User: The target, the putative catalytic core domain of a MazG NTP pyrophosphohydrolase, presents exposed aromatic rings flanked by acidic and amide side chains. How can an antibody Fv cover the rings while satisfying their polar neighbours?

Target: MNSLDTFNSIKDKHHTNMNAIGYTHWLWVEEMGWHNTTLLEKLALVTSEVGEAVNECRGEEPTYDFQYELADIVLRVMDIAADCNIDLYKAIMTKIGTNISKGNYKKRSK

Starting Fv: VH: QVQLQQPGTELVNPGASLKMSCKTSGYANTSFYIHWVKQTPGQGLEWIGAIHFSSGKASYSQKFKGKATLTTDTSSSTAYMQLSSLTSEDSAVYYCARSVLNFLPYWGQGTSVTVSS VL: QIVLTQSPSSLAVSVGEKVTLSCKSSQSLFDSDSNNNKLAWYQQKSGRSPKLLLHWADFLESGVPDRFTGSGSGTDFTLTISSVKAEDLAVYYCQQYYDLPYTFGGGTKLEIK

Backbone model:
Amino acid sequence: MNSLDTFNSIKDKHHTNMNAIGYTHWLWVEEMGWHNTTLLEKLALVTSEVGEAVNECRGEEPTYDFQYELADIVLRVMDIAADCNIDLYKAIMTKIGTNISKGNYKKRSK
Amino acid sequence: QVQLQQPGTELVNPGASLKMSCKTSGYANTSFYIHWVKQTPGQGLEWIGAIHFSSGKASYSQKFKGKATLTTDTSSSTAYMQLSSLTSEDSAVYYCARSVLNFLPYWGQGTSVTVSS
Amino acid sequence: QIVLTQSPSSLAVSVGEKVTLSCKSSQSLFDSDSNNNKLAWYQQKSGRSPKLLLHWADFLESGVPDRFTGSGSGTDFTLTISSVKAEDLAVYYCQQYYDLPYTFGGGTKLEIK
Repeated sequence: MNSLDTFNSIKDKHHTNMNAIGYTHWLWVEEMGWHNTTLLEKLALVTSEVGEAVNECRGEEPTYDFQYELADIVLRVMDIAADCNIDLYKAIMTKIGTNISKGNYKKRSK
Repeated sequence: QVQLQQPGTELVNPGASLKMSCKTSGYANTSFYIHWVKQTPGQGLEWIGAIHFSSGKASYSQKFKGKATLTTDTSSSTAYMQLSSLTSEDSAVYYCARSVLNFLPYWGQGTSVTVSS
Repeated sequence: QIVLTQSPSSLAVSVGEKVTLSCKSSQSLFDSDSNNNKLAWYQQKSGRSPKLLLHWADFLESGVPDRFTGSGSGTDFTLTISSVKAEDLAVYYCQQYYDLPYTFGGGTKLEIK
């Protein structure tokens, strides 16, 4: 129940903070005892969620549940990042900056 | 569940070296850091350094370079700190702690080290 | 290295009173790349290891009572206990994890009258 109290707290105060969301979910996974897997096994489970997301896109349009399969992918990645002591928000922001810089360079050289 | 186990007390002679242990829960993913913190009654809490458990890469506070050496043994899930050339100034409680996103939610119970003359 | 100055060094209060503890940093602890403050608060009872109360300055750790709140940003931080209980007898430390080496404040000793 401690993880539920934490989750309710971040809904009110930290709802836009990626690291707060990821750490709160990590706490619950740790409370359940689900962190005793290898890193490769954790990555394989990300791939499994991608497979579930694909299943939601088999028709003409994505289903309503497609959004939750995307959420599952993101939550698994956030759990891996916290478990490996990676500030995922900072990594994403760094990567965005790099991508924009490379894209602007290519455009100017043409 | 994250658990860190440390020996309770160590009595050592001046000039000796001491290697103390911090036994971790033995998770398969070892991409975490173990931090070491010294506590004395008059000086409070001092960060000694941290070690990345799987790679063995360590960082040290400048004050403790040459005094402390951090190592890990992945097969026994144990982190170690060795203190060299012990003096009475090294008498303290030494904690290990595991960080998540660089803050320290998990602490060992501490090892009380007494350097006797 | 970053110096943390805690005040007061000690105080004594009655059960039910509101307590405010200060931590001031020699440098800003706000990391714009992470969009958070790299400041934690710990409680340490006599003979025990430190217990994390808050991190990111105001994020309440799981299992910590909500009478504990953190506030502040940059260089000035506050830990507030809204209604002190007898079990809150402890030393309270702030700690920065913005830059190596990590550093702790000198602590505030809270006594219950």

Model: Structures and effects on binding are all computed here, not measured. Each variant is compared with the parent, the best design so far. Numbering is sequential along each chain, and residues without a chain label are the target's.

User: Evaluate heavy-chain V100I + light-chain N36E. The valine touches target Tyr23 and Trp26; the asparagine grazes Asn19.

Model: Predicted affinity increases, making this the parent. Isoleucine also reaches Ala82, while glutamate hydrogen-bonds to Asn19 despite lying near acidic Asp87. Either addition could explain the gain.

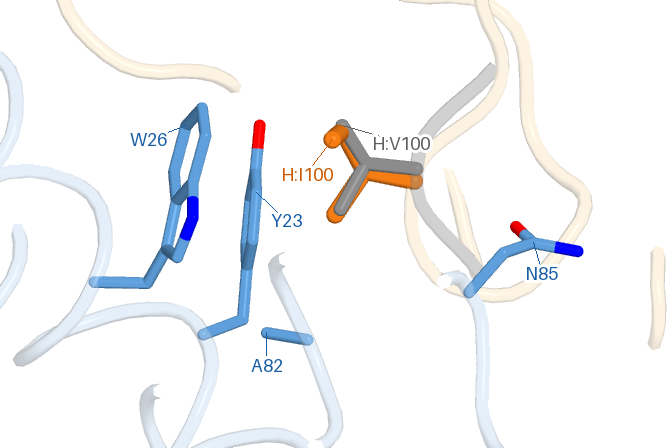
Heavy-chain V100I is shown with Tyr23, Trp26 and Ala82 (old side chain gray, new orange, target blue). Dashes in these pictures mark polar contacts in a single prediction; a bond that most other predictions lack is treated as absent in the text.

User: What would you anticipate from heavy-chain L101H + light-chain H55M + S62Y? The leucine's backbone bonds to Asn85, the histidine touches Tyr23, and the serine skims the target's N-terminus.

Model: Essentially unchanged predicted binding, so the parent stays. The new histidine bonds to Ile86's backbone, methionine keeps Tyr23, and tyrosine covers the N-terminus. Heavy-chain Tyr27 loses Glu30 and Asn36, perhaps cancelling those gains.

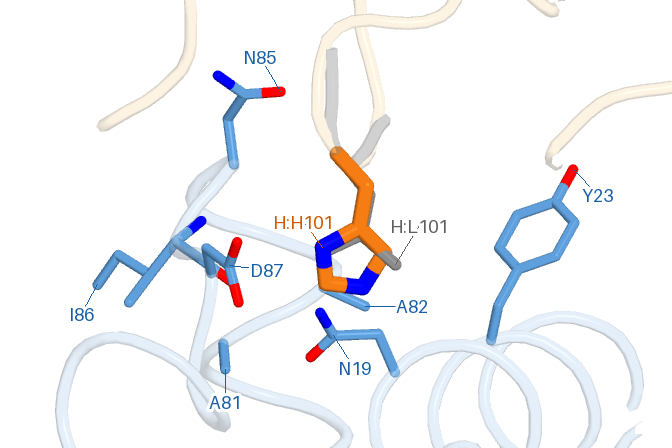
Heavy-chain L101H appears with Asn19, Ala82 and Ile86.

User: My colleague thinks heavy-chain Y27R + Y33H + L101Y weakens binding. Does it? The first tyrosine contacts Glu30 and Asn36; the second tyrosine and the leucine's backbone meet Asn85.

Model: No, it is predicted to bind more strongly and becomes the parent. Arginine forms a salt bridge with Glu30, histidine hydrogen-bonds to Asn85, and the new tyrosine spreads across Asn19, Tyr23, Ala82, Ile86 and Asp87. Charge pairing and broader packing plausibly share the credit.

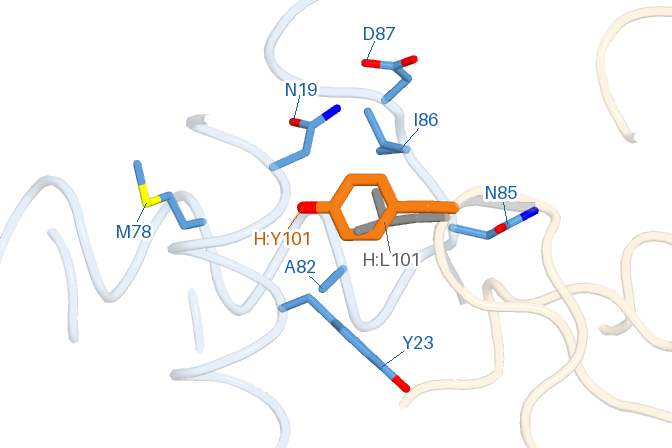
Heavy-chain L101Y appears with Asn19, Tyr23 and Ile86.

User: Estimate the effect of heavy-chain I100V + light-chain H55R. Both existing residues touch Tyr23, the isoleucine also Trp26 and Ala82.

Model: It likely impairs modelled binding. Both replacements keep those partners, but light-chain Glu61 loses its packing against Tyr23, and heavy-chain Arg27 leaves Asn36. The long, charged newcomer may disturb its neighbours.

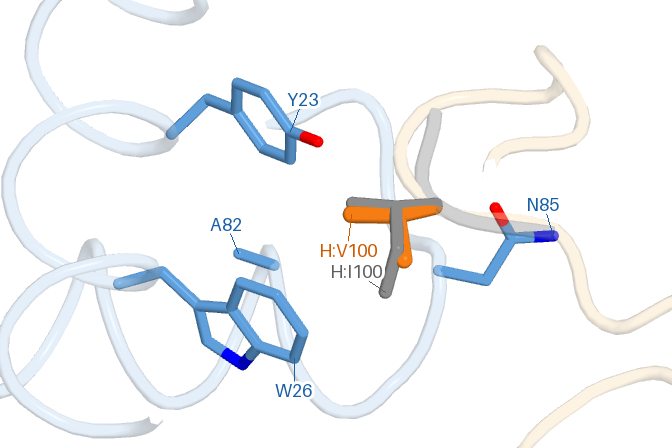
Heavy-chain I100V appears with Tyr23, Trp26 and Ala82.

User: Evaluate heavy-chain S31L + light-chain D33V + E61F. The serine grazes Asp83 and Cys84, the aspartate touches Lys90, and the glutamate hydrogen-bonds to Tyr23.

Model: Predicted affinity falls sharply. No reliable bound arrangement emerges, so blaming the exchange of polar groups for hydrophobic ones is conjecture.

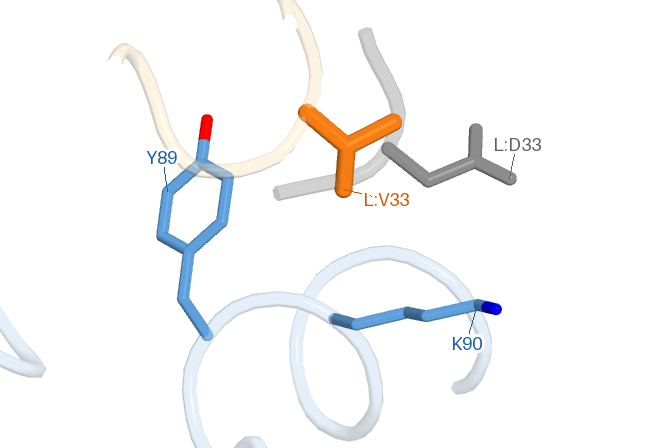
Light-chain D33V appears with Tyr89 and Lys90.

User: What would you expect from heavy-chain R98S + S99T + light-chain D33L? The originals respectively pair with Asp83, bond to Asn85 and touch Lys90.

Model: A large predicted decline. Threonine and leucine keep their partners, but the new serine has none. Heavy-chain Arg27 abandons Glu30 for Asp83, and Asn36 contacts disappear, suggesting that the vacated space lets the neighbouring loop shift.

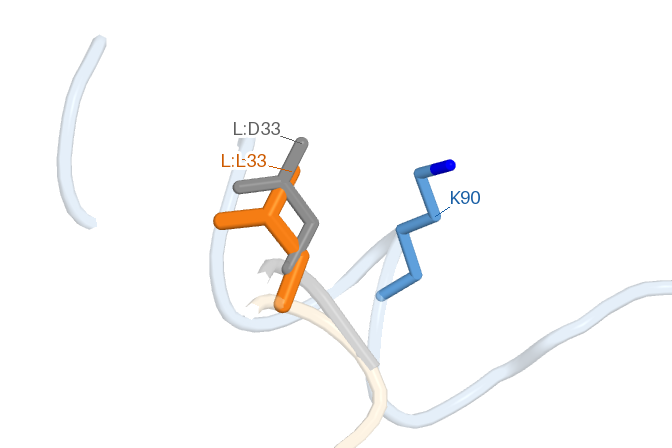
Light-chain D33L appears with Lys90.

User: Is heavy-chain R98W + light-chain S34Q weaker, as my colleague suspects? The arginine pairs with Asp83; the serine bonds to Asp87.

Model: No, computed binding is comparable, and the parent stays. Tryptophan lies against Trp26, while glutamine keeps Asp87 and adds Tyr89. Aromatic packing may offset the lost salt bridge.

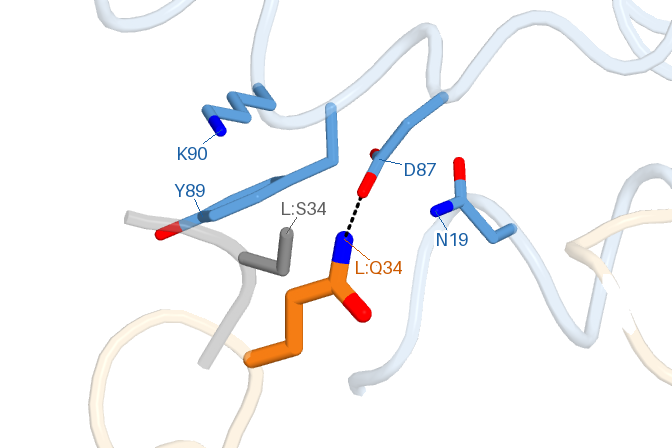
Light-chain S34Q appears with Asp87 and Tyr89.

User: Estimate how light-chain N35S + S62Q fares. The asparagine brushes Tyr89; the serine touches Leu27.

Model: It is expected to maintain binding and is not kept. The new serine has no stable partner, and glutamate moves to Asn2 and Ser3, apparently an even trade at the periphery.

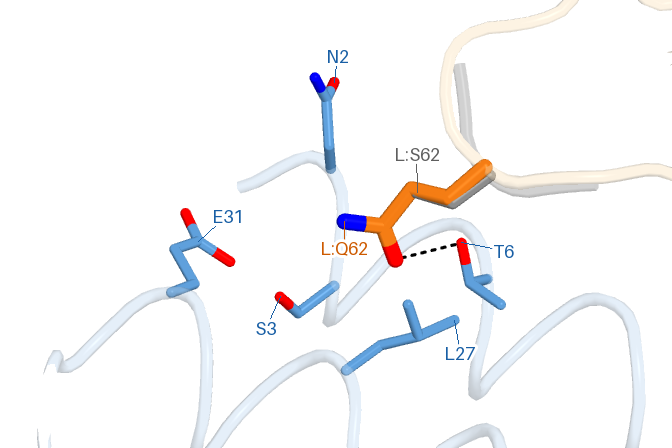
Light-chain S62Q appears with Asn2, Ser3 and Leu27.

User: Evaluate heavy-chain F32Y + R98W + P105K. The phenylalanine grazes Asp83, the arginine pairs with it, and the proline scarcely reaches Tyr23.

Model: Predicted affinity increases, and this becomes the parent. Tryptophan and lysine both meet Trp26, lysine hydrogen-bonds to Tyr23, and the new tyrosine remains marginal. Heavy-chain Arg27 now spans Glu30 and Asp83. Since the earlier tryptophan variant only ties, lysine is a plausible contributor, though nothing isolates it.

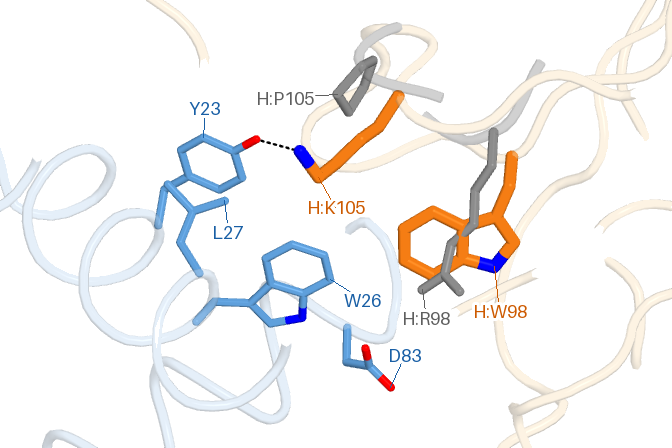
Heavy-chain R98W + P105K appears with Tyr23, Trp26 and Asp83.

User: What would you anticipate from heavy-chain R27A + W98R + N102R? The arginine bridges Glu30 and Asp83, the tryptophan touches Trp26, and the asparagine bonds to Asn85.

Model: A steep predicted decline. Heavy-chain Ala27 and heavy-chain Arg102 find no lasting partners, and the restored arginine only grazes Asp83. Losing salt bridges, hydrogen bonds and ring packing together probably explains it.

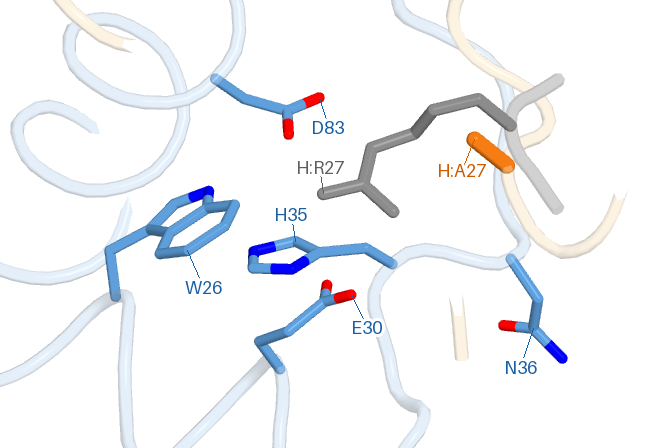
Heavy-chain R27A appears with Glu30 and Asp83.

User: My colleague expects heavy-chain I100S + N102Y + light-chain D58H to bind more poorly. Do you? The isoleucine touches Tyr23, Trp26 and Ala82, the asparagine bonds to Asn85, and the aspartate pairs with Lys13.

Model: No, modelled binding is similar, so the parent stays. Histidine loses Lys13, but serine bonds to Ala82's backbone, and tyrosine rests against Asn85 and Asp87 while preserving the backbone bond to Asn85. These may compensate.

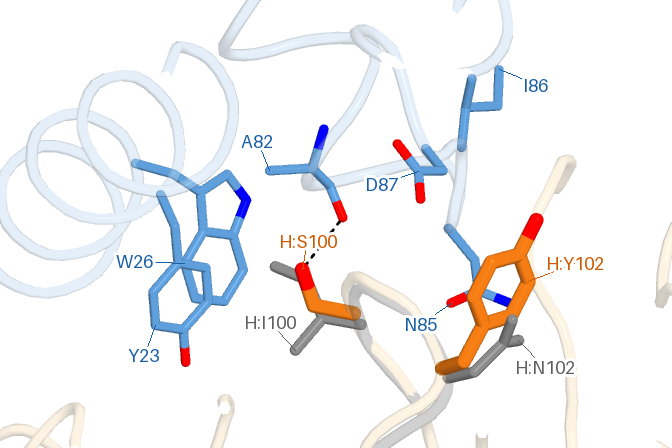
Heavy-chain I100S + N102Y appears with Ala82, Asn85 and Asp87.

User: Estimate the effect of light-chain N35T + E61Y + S62N. The asparagine skims Asn17 and Tyr89, the glutamate bonds to Tyr23, and the serine contacts Met1 and Leu27.

Model: It likely impairs computed binding. Threonine stays marginal, tyrosine meets Leu27, and the new asparagine bonds to Thr6. However, Tyr23 loses hydrogen bonds from both chains, and light-chain Lys38 loses Asp87, which may outweigh the additions.

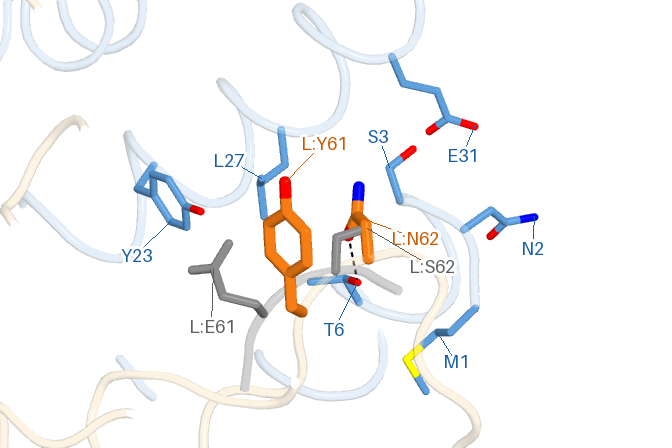
Light-chain E61Y + S62N appears with Thr6, Tyr23 and Leu27.

User: Evaluate heavy-chain G26S + A28S + light-chain D33E. The glycine grazes Asn36, the alanine bonds to it through its backbone and touches Thr37 and Thr38, and the aspartate meets Lys90.

Model: Predicted affinity drops greatly, although glutamate gains a salt bridge with Lys90. The Asn36 bond disappears, and heavy-chain Arg27 loses packing against His35 and Asp83. The serines may distort the loop, though the contacts hardly explain so large a drop.

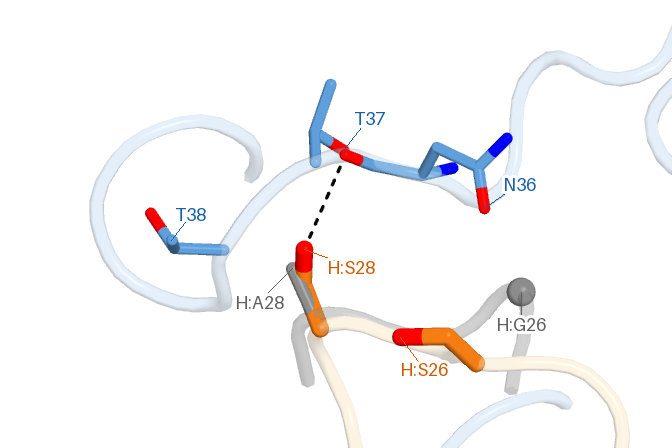
Heavy-chain G26S + A28S appears with Asn36, Thr37 and Thr38.

User: What would you expect from heavy-chain R27Y + S99V + light-chain E61Q? The arginine pairs with Glu30 and Asp83, the serine bonds to Asn85, and the glutamate to Tyr23.

Model: A large predicted decline. The complex is too uncertain to read contacts from, though disturbing several polar anchors together is a plausible cause.

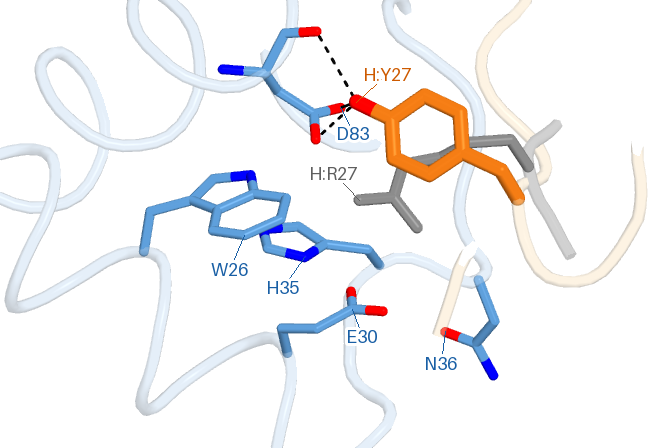
Heavy-chain R27Y appears with Glu30 and Asp83.

User: Is heavy-chain R27Y + H33Y + light-chain E36Q weaker, as my colleague believes? The arginine holds both acids, the histidine bonds to Asn85, and the glutamate to Asn17.

Model: Yes, it is predicted to be far weaker. Glutamine keeps Asn17, but heavy-chain Tyr27 holds only Asp83, and heavy-chain Tyr33 loses Asn85. A neutral phenol probably cannot replace a positive charge between two carboxylates.

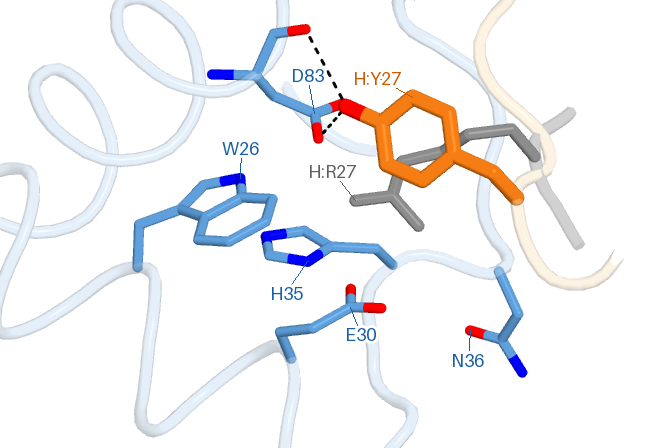
Heavy-chain R27Y appears with Glu30, Asn36 and Asp83.

User: Estimate how heavy-chain R27Y + S31D + F103L fares. The arginine bridges the same acids, the serine touches Cys84, and the phenylalanine Tyr23.

Model: It is expected to impair binding severely, with no trustworthy structure to inspect. Removing a positive charge while adding a negative one near Asp83 could cause repulsion.

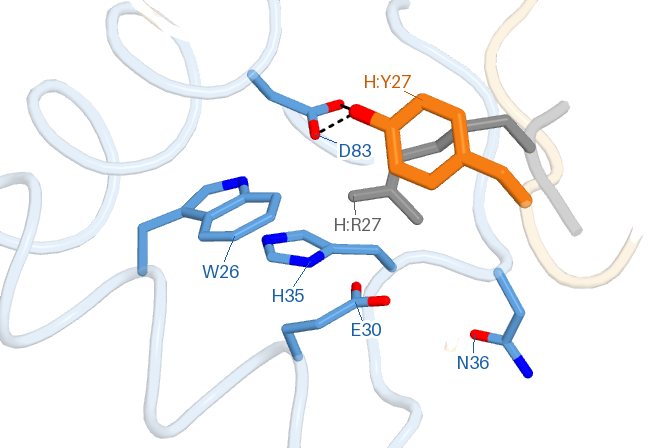
Heavy-chain R27Y appears with Glu30, His35 and Asp83.

User: Which design is best overall?

Model: The one carrying heavy-chain Y27R + F32Y + Y33H + R98W + V100I + L101Y + P105K and light-chain N36E. It is predicted to bind far better than the start, with moderate confidence in its interface.

Final Fv: VH: QVQLQQPGTELVNPGASLKMSCKTSGRANTSYHIHWVKQTPGQGLEWIGAIHFSSGKASYSQKFKGKATLTTDTSSSTAYMQLSSLTSEDSAVYYCAWSIYNFLKYWGQGTSVTVSS VL: QIVLTQSPSSLAVSVGEKVTLSCKSSQSLFDSDSNENKLAWYQQKSGRSPKLLLHWADFLESGVPDRFTGSGSGTDFTLTISSVKAEDLAVYYCQQYYDLPYTFGGGTKLEIK

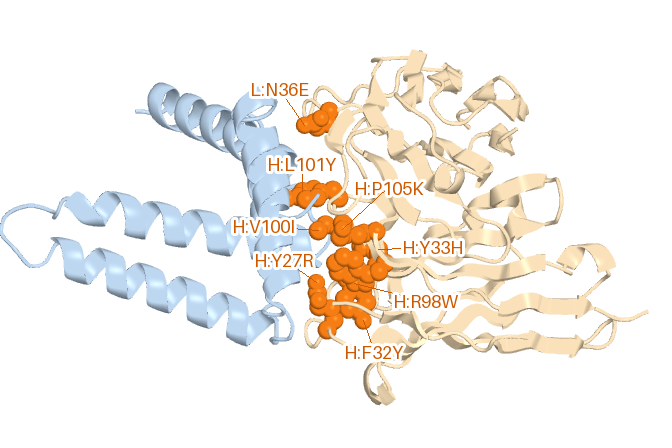
The final complex shows the target pale blue, the binder pale orange and the changed side chains as orange spheres.

User: What does this target want from a binder?

Model: The changes come in groups, so individual preferences are inferred. The predictions favor a positive charge between Glu30 and Asp83, supplied by heavy-chain Arg27; every variant removing it fares far worse.

Around Tyr23 and Trp26, they favor aromatic packing from heavy-chain Tyr101 and heavy-chain Trp98, with heavy-chain Lys105 and light-chain Glu61 hydrogen-bonding to Tyr23. Asn85 suits polar partners at heavy-chain positions 33 and 99, plus backbone bonds from that chain's 101 and 102. Heavy-chain position 100 and light-chain position 62 appear more tolerant.

They argue against serines at heavy-chain positions 26 and 28 together, a small residue at heavy-chain 98, arginine at light-chain 55, and replacing light-chain Glu61. Extra peripheral contacts do not appear to repay the loss of polar anchors.